# Reading the interface between a minibinder and a TetR/AcrR family regulator

The surface this binder covers is mostly helical, mixing hydrophobic side chains with lysine and arginine, and it includes a loop that presents a phenylalanine. It belongs to a TetR/AcrR family transcriptional regulator from Actinomycetes, and the sequence here may be just one domain of that protein.

Target sequence: MDRPPAKPRGQATGRTGVSQPADQASRRGPRSDATRNRARLLAAATELFVEHGPDVPYTEIAKAAKVGVGTIYRHFPTREELIEAAYRSELDAVCDAAGELLASRNPEEALRTWMDRFIEYMTTKLGLTEAIRAVVASGGNPFAQSREKLNVVLGDLLDATAASGVTRPEVSADDLLMTLSGLAMAAGAPDQRDQLRRMVDLVYEGLRSH

Starting binder, 77 residues: SESASEVLAAMIEAFSSTSSREEVLEDVRRALARYASQSSSSDGRTRLLKYLLFFLEQFLPDLTSDELRELFDAVDP

Modelled complex:
Amino acid sequence: MDRPPAKPRGQATGRTGVSQPADQASRRGPRSDATRNRARLLAAATELFVEHGPDVPYTEIAKAAKVGVGTIYRHFPTREELIEAAYRSELDAVCDAAGELLASRNPEEALRTWMDRFIEYMTTKLGLTEAIRAVVASGGNPFAQSREKLNVVLGDLLDATAASGVTRPEVSADDLLMTLSGLAMAAGAPDQRDQLRRMVDLVYEGLRSH
Amino acid sequence: SESASEVLAAMIEAFSSTSSREEVLEDVRRALARYASQSSSSDGRTRLLKYLLFFLEQFLPDLTSDELRELFDAVDP
């Protein structure tokens, strides 16, 4: 069984513009659009996997993501590869959110909003538990570097809130991640959303100075 | 009565010990297998998988694919 030996890699030839700096800031190259399209595809796949299980037809995923089904098969030849990519993409989204929130909000709002995003992230991943078994059985490792990446971005948020006097400087990112993960485990059911929100509020108040 | 929460406690205790990485993994695998042997319900196995996923996210970020497979196999032998 011969595999295609060459992988044609899309090149960075799409950015040939000589635009002004302001035009450059507003323009999007092919790599940026391709990355955004991939994230949208994986987000759609994740929602369907959580809702309907790992056996959702690629045609339904393609419809939800507004892409051709052949595009999904070309990038994710196996269902396990798609599931693993969707799982990892959830980590990327919650990690990216930290920087986005810090750029657009004050540190207090950034941290509190990110805690909600992290709870959503954990709840989504717990909903993928059966799908992840298939990934592991196929030799995948969807957990690599998750804790390290989360500690870095939460550390950035806590540094900002400590510097602004909002939170106590001794708060550990590891302890907070474990606490929030425990809350998602204990009260992650859909009919417990109000309870979970109140529990996250209690944790947040415990972080504050004064 | 003590089933799933006892497994989680055993996982945390094994990780918190000064034992070698291999001893920690073996203790975790043994705890998972004990709970799985005591529960035949699909709900019990699903809950155990959620505890395993929580444990992996918090305590053991550098498992090999073989080590992962061994832990997941212990949940549903």

All structures and outcomes below are computed predictions, with no experimental check.

The binder starts out using its third and fourth helices. Helix 3 reaches target Lys125, Thr129 and Phe143, along with the stretch from Met178 to Met185. Helix 4 lies against target Ile132, Arg133 and Val136 and the loop from Gly139 to Phe143. Every substitution is in the binder, and each variant is built on and compared with the best design so far, the incumbent.

1. p.Glu57Ser is predicted to be harmful. From helix 3, the glutamate forms a hydrogen bond to target Tyr87 and a salt bridge with target Lys125, whereas serine only grazes target Lys125 and Arg147. In this background, the short, uncharged side chain apparently gives up those interactions without compensation. The starting design remains the incumbent.

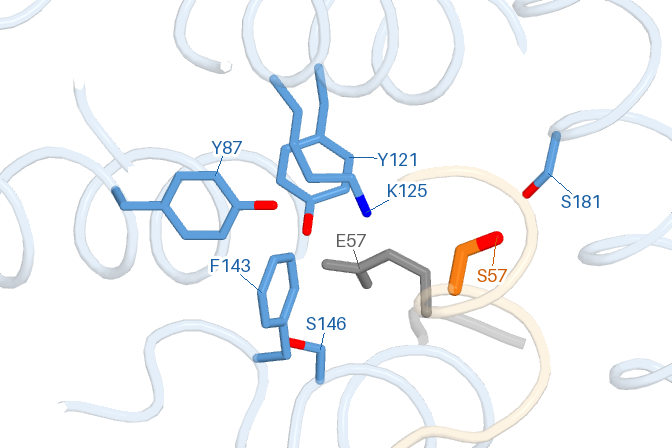
Binder p.Glu57Ser, with the old side chain in gray, the new one in orange, and target residues including Tyr87, Lys125 and Phe143 in blue. Only one of the repeated predictions is pictured each time, with dashes for its possible hydrogen bonds; some don't hold up in repeat predictions, and the text doesn't count them.

2. p.Glu57Tyr + p.Arg69Phe + p.Phe72Met is expected to reduce affinity sharply. Besides removing the glutamate's polar contacts, it alters helix 4, where Arg69 rests against target Val136 and Phe72 sits among target Ile132, Arg133, Val136 and Phe143. The variant cannot be placed reliably on the target, so there are no new contacts to interpret.

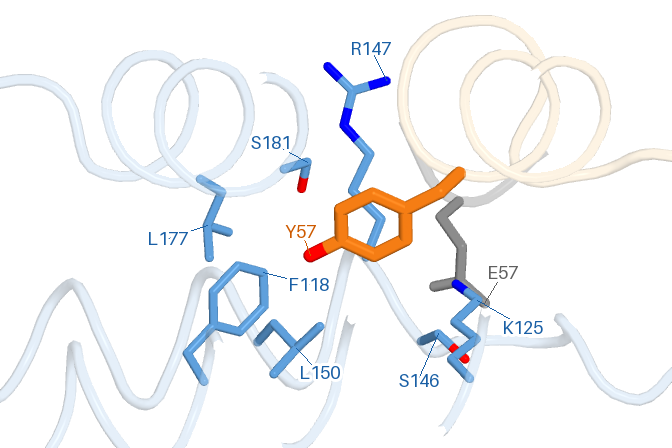
Binder p.Glu57Tyr, shown with target Phe118, Lys125, Arg147 and Ser181.

3. For p.Leu56Phe + p.Phe59Tyr + p.Phe72Gln, the predicted effect is strongly deleterious. In the incumbent's helix 3, Leu56 touches target Phe143 and Phe59 touches target Met178. The variant's binding mode is uncertain. Putting a polar amide in the largely hydrophobic site of binder Phe72 is a plausible cost, although the other substitutions may contribute.

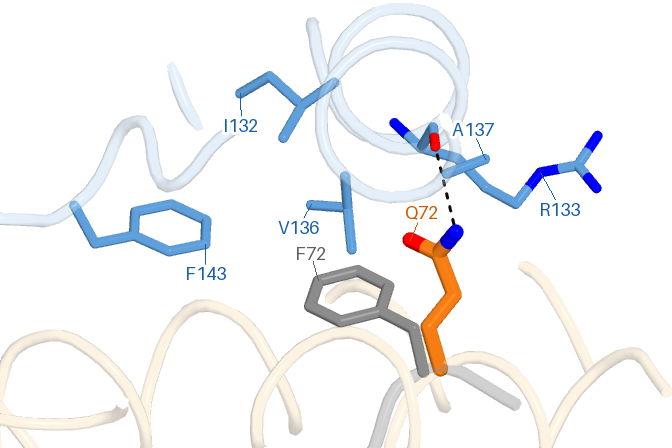
Binder p.Phe72Gln alongside target Ile132, Arg133, Val136 and Phe143.

4. p.Tyr51Gln is predicted to be neutral. The tyrosine on helix 3 leans against target Met185, which glutamine hardly reaches. That suggests the ring's contact contributes little. With nothing gained, the substitution is not carried forward.

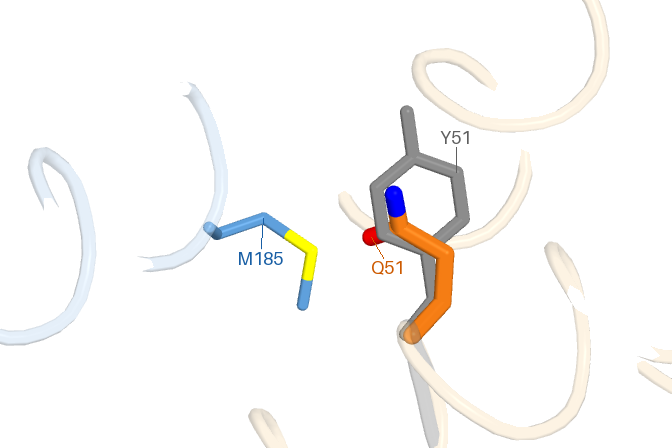
Binder p.Tyr51Gln next to target Met185.

5. p.Phe72Pro is predicted to be very harmful. The ring that meets target Ile132, Arg133, Val136 and Phe143 is gone, and no dependable bound arrangement emerges. This isolates binder position 72, but proline also lacks the backbone NH that a helix uses for hydrogen bonding. The damage could reflect lost packing, a distorted helix 4, or both.

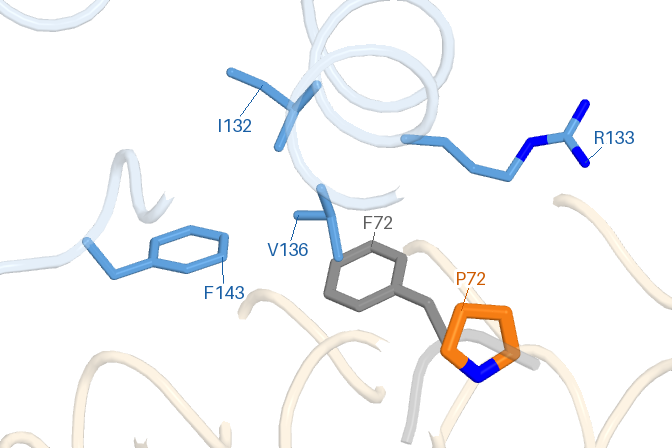
Binder p.Phe72Pro with target Ile132, Arg133, Val136 and Phe143.

6. p.Leu56Val is predicted to be harmless, though it brings no gain. Valine keeps the leucine's contact with target Phe143, so a smaller aliphatic side chain seems sufficient at this point on helix 3. The incumbent is unchanged.

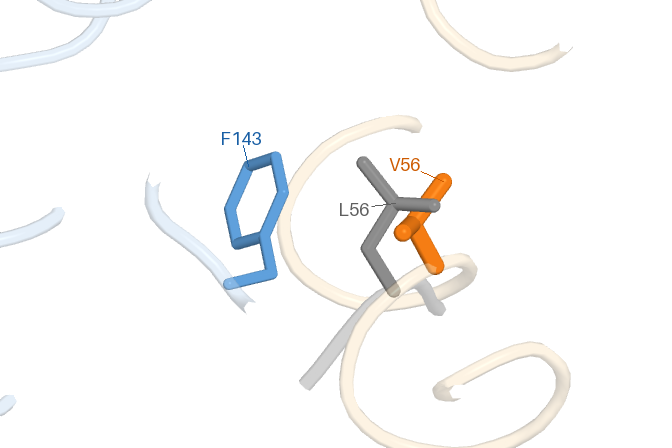
Binder p.Leu56Val beside target Phe143.

7. With p.Pro61Arg + p.Leu68Phe + p.Phe72Trp, affinity is expected to fall. Binder Pro61, in the loop after helix 3, only skims target Phe143, Ala144, Gln145 and Arg147. On helix 4, Leu68 contacts target Asn141 and shares target Phe143 with binder Phe72. Enlarging both helix 4 residues might crowd that patch, but the variant's placement is too uncertain to confirm this.

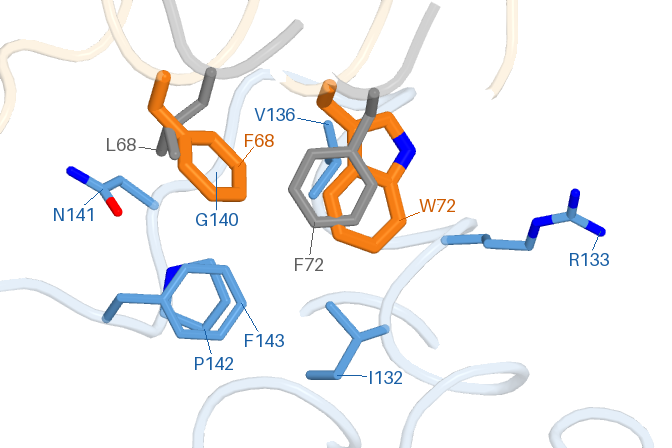
Binder p.Leu68Phe + p.Phe72Trp with target Ile132, Val136, Asn141 and Phe143.

8. p.Leu56Phe, now on its own, is predicted to be deleterious. The new ring still meets target Phe143, and binder Leu68 even gains contact with target Val136, so the contacts do not explain the loss. Since valine is tolerated, one inference is that position 56 suits a compact aliphatic group better than an aromatic one.

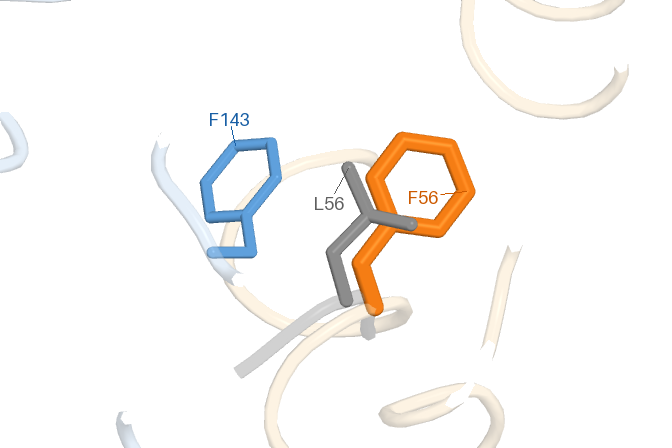
Binder p.Leu56Phe beside target Phe143.

9. p.Glu2Ile + p.Ser39Asp + p.Leu56Ile is predicted to be beneficial and becomes the incumbent. Binder positions 2 and 39 lie in loops and have no persistent contact with the target before or after. Ile56 keeps the leucine's contact with target Phe143. Its different branching may fit that ring better, but the loop substitutions could act indirectly, so the credit belongs to the set.

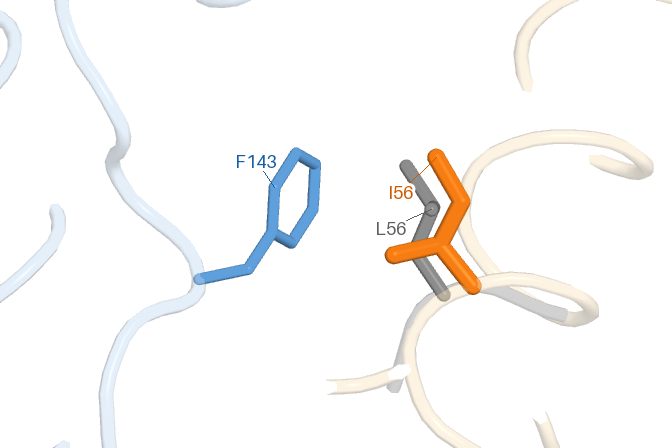
Binder p.Leu56Ile beside target Phe143.

10. p.Tyr51Gln + p.Leu68Glu + p.Arg69Lys is expected to reduce affinity greatly, and it yields no trustworthy bound structure. The glutamine is neutral by itself in the earlier background, and lysine preserves the charge at binder position 69. Suspicion therefore falls on placing a carboxylate where Leu68 lies against target Asn141 and Phe143, although this variant does not isolate it.

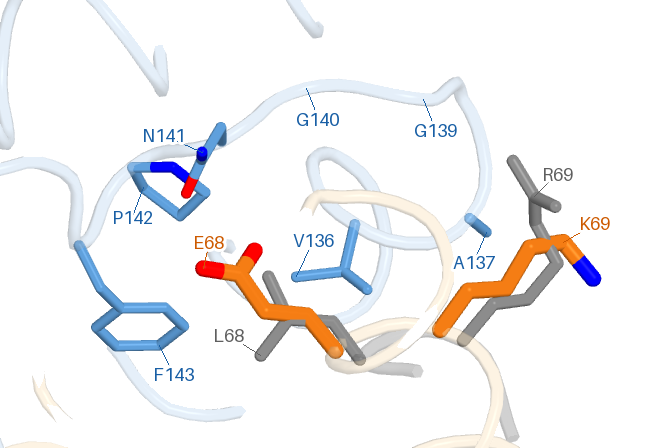
Binder p.Leu68Glu + p.Arg69Lys with target Val136, Ala137, Asn141 and Phe143.

11. p.Leu53Val is predicted to be helpful and is carried forward. On helix 3, leucine contacts target Phe143, while valine contacts both Phe143 and Lys125. Binder Leu68 also picks up target Val136, although target Arg147 loses its backbone hydrogen bond with binder Gln58 and its contact with binder Pro61. The smaller side chain may let the helices settle more snugly against the target.

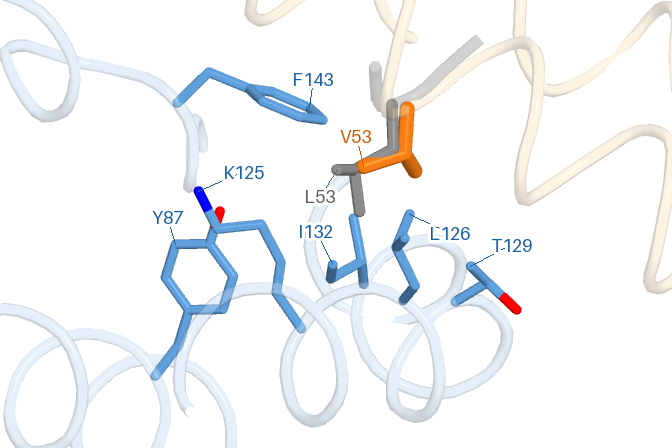
Binder p.Leu53Val among target Lys125, Leu126, Thr129, Ile132 and Phe143.

12. The combination p.Lys50Tyr + p.Phe59Tyr + p.Arg69Leu is predicted to be harmful. Tyr50 on helix 3 retains the lysine's contacts with target Leu126 and Met185, adds Met122 and Lys125, and hydrogen-bonds to the Met122 backbone. Binder positions 59 and 69 stay marginal. Elsewhere, binder Phe54 loses target Gly182, and binder Gln58 loses its remaining hydrogen bond to target Arg147. The local gains may come at the expense of the fit farther along the helix.

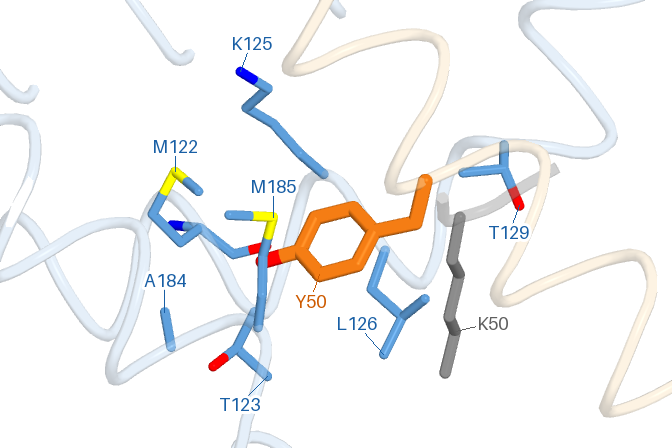
Binder p.Lys50Tyr with target Met122, Lys125, Leu126 and Met185.

13. For p.Phe54Leu + p.Glu57Asp + p.Arg69Glu, the prediction is reduced affinity. Phe54 on helix 3 covers target Ser181, Gly182 and Met185, whereas leucine keeps Met185 and turns to Met122 and Leu126. Binder Asp57 preserves the salt bridge with target Lys125 but trades target Tyr87 for hydrogen bonds to Tyr121 and Ser146. Binder Glu69 remains peripheral. Uncovering target Gly182 may matter, as may the lost hydrogen bond from binder Gln58 to target Arg147.

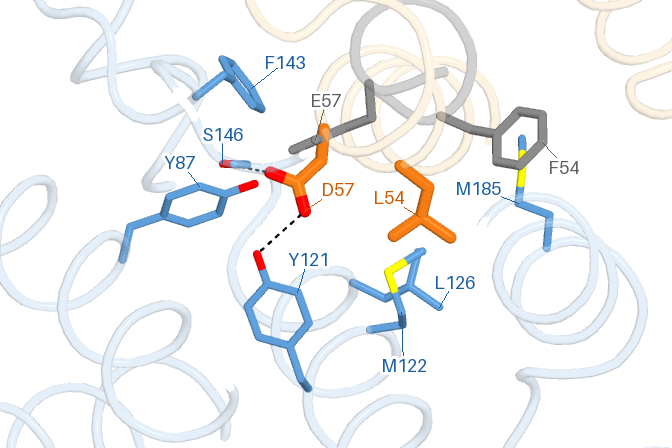
Binder p.Phe54Leu + p.Glu57Asp with target Tyr87, Tyr121, Met122, Ser146 and Met185.

14. p.Leu49Phe + p.Ile56Arg + p.Leu68Phe is predicted to be severely deleterious. On helix 3, Phe49 keeps target Thr129 and Arg133 but exchanges Glu130 for Ile132 and Val136. Binder Arg56 brings a charge next to target Phe143, and binder Phe68 loses target Asn141. Binder Glu57 also gives up its hydrogen bond to target Tyr87 and its packing against Lys125 and Phe143. The combined bulk plausibly disturbs the fit around the target's loop.

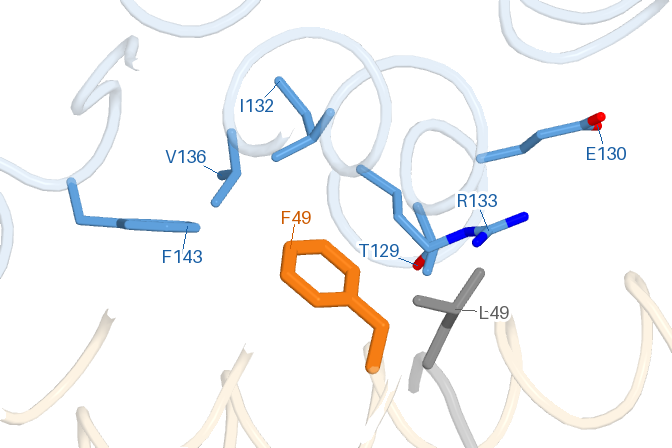
Binder p.Leu49Phe with target Thr129, Glu130, Ile132, Arg133 and Val136.

15. p.Leu68Val is expected to reduce affinity. Valine still reaches target Val136 and Phe143 from helix 4 but no longer contacts Asn141. Binder Glu57 stops packing against target Lys125, and new contacts elsewhere, such as binder Val53 with target Thr129, apparently do not compensate. Leucine's reach seems useful here, and its greater helix propensity may help too.

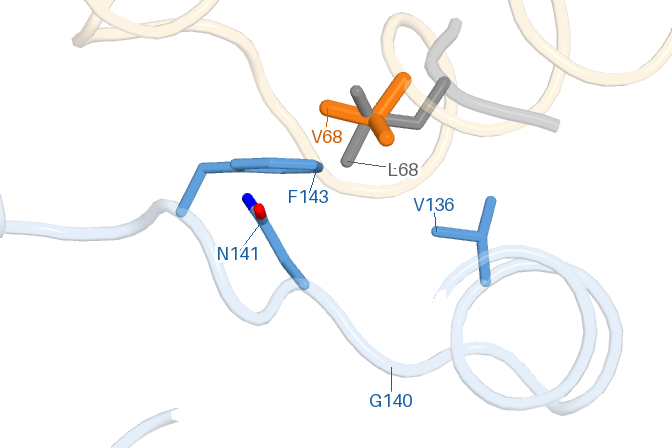
Binder p.Leu68Val with target Val136, Gly140, Asn141 and Phe143.

16. p.Tyr51Lys + p.Glu57Ser + p.Gln58Asn is expected to enhance affinity, and all three substitutions enter the incumbent. Binder Lys51 maintains the contact with target Met185. Ser57 gives up the salt bridge and the bond to target Tyr87, but it hydrogen-bonds to target Lys125 and makes a backbone hydrogen bond with target Arg147. Asn58 keeps the glutamine's bonds to target Arg147 and Ser181 and adds contact with Met178. Binder Val53 gains target Ile132, and binder Pro61 regains target Arg147. The same serine is harmful in variant 1, so context appears to matter: shorter neighbours at binder positions 53 and 58 may bring it within bonding distance.

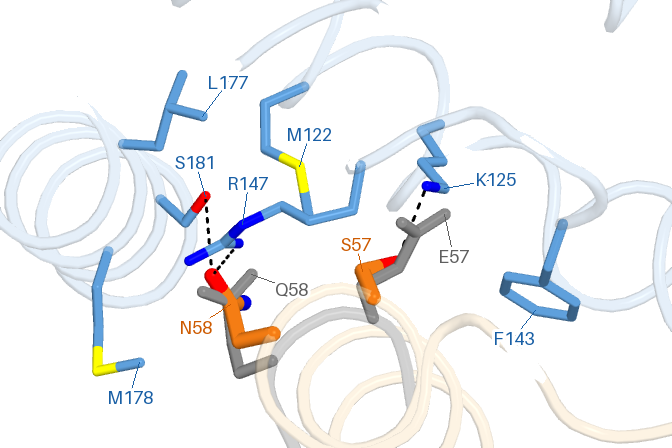
Binder p.Glu57Ser + p.Gln58Asn with target Lys125, Arg147, Met178 and Ser181.

17. The set p.Arg45Asn + p.Lys50Arg + p.Phe54Met is predicted to be highly harmful. On helix 3, Asn45 loses the arginine's salt bridge with target Glu130. Binder Arg50 takes up that bridge, leaving target Thr129 and lying against the like-charged target Arg133. Binder Met54 abandons the phenylalanine's site around target Gly182 for Lys125, Thr129, Ile132 and Phe143. The whole binder shifts, with its Phe55 now covering target Ser181 and Gly182, which suggests that the replaced residues together help hold it in register.

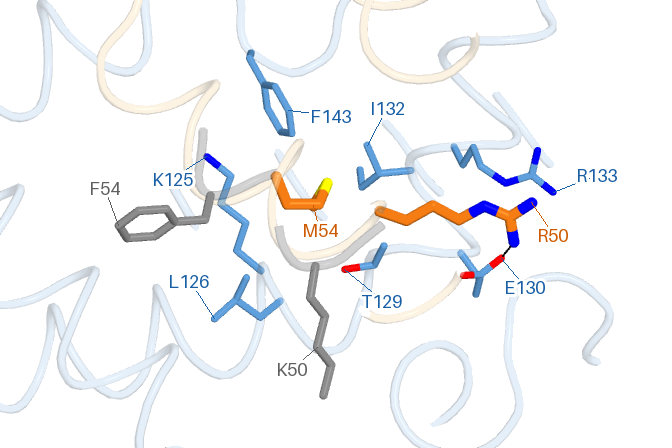
Binder p.Lys50Arg + p.Phe54Met with target Lys125, Thr129, Glu130, Arg133 and Phe143.

18. p.Val7Ala + p.Ser65Ala + p.Leu68Val has a deleterious predicted effect. Binder position 7, in helix 1, makes no lasting target contact with either side chain. On helix 4, alanine cannot reproduce the hydrogen bond from Ser65 to the backbone of target Gly139, and Val68 again loses target Asn141. The salt bridge between binder Arg45 and target Glu130 also disappears. Because p.Leu68Val is harmful alone in variant 15, any added cost of the alanines is unclear.

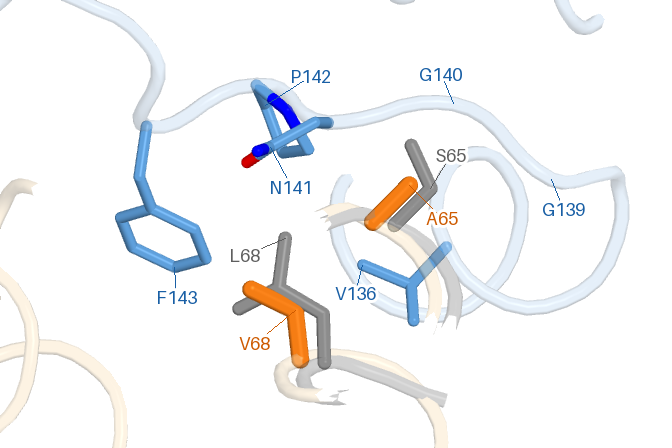
Binder p.Ser65Ala + p.Leu68Val with target Val136, Gly139, Asn141 and Phe143.

The best design overall is variant 16, which carries p.Glu2Ile + p.Ser39Asp + p.Tyr51Lys + p.Leu53Val + p.Leu56Ile + p.Glu57Ser + p.Gln58Asn. It is predicted to be far better than the starting design, and its interface is modelled with confidence.

Final binder: SISASEVLAAMIEAFSSTSSREEVLEDVRRALARYASQDSSSDGRTRLLKKLVFFISNFLPDLTSDELRELFDAVDP

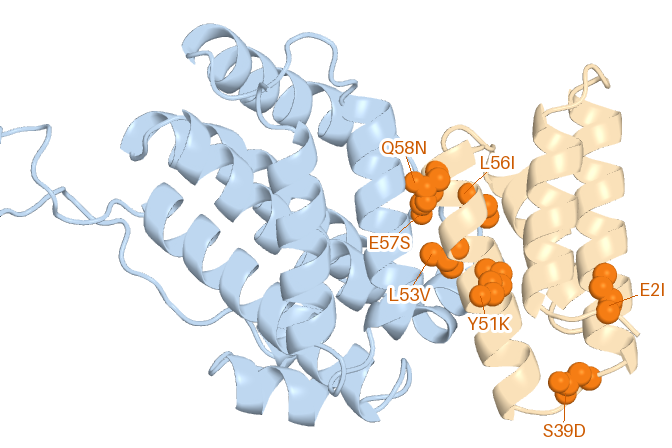
The final complex, with the target in pale blue, the binder in pale orange, and side chains that differ from the start as orange spheres.

So what does this target want? The predictions favor a well-fitted hydrophobic cluster around target Phe143, made of binder Val53, Ile56, Leu68 and Phe72. Single substitutions support valine at 53, a compact aliphatic residue at 56 and leucine over valine at 68. Every variant that replaces binder Phe72, or the Phe54 covering target Gly182, fares worse, although the evidence for Phe54 comes only from combinations.

Around that core, they favor short polar side chains at binder positions 57 and 58, used together and alongside Val53 and Lys51, to engage target Lys125, Arg147 and Ser181. The best model also keeps binder Ser65 bonded to the target's loop, and salt bridges from binder Arg45 and Asp76 to target Glu130 and Arg133, respectively. Binder position 51 does not appear to need a ring.

On the binder, the predictions argue against phenylalanine at 56 and proline at 72 and, less directly, against charge or extra bulk in the hydrophobic cluster. They also caution against adding contacts in one spot if the rest of the interface loses its fit.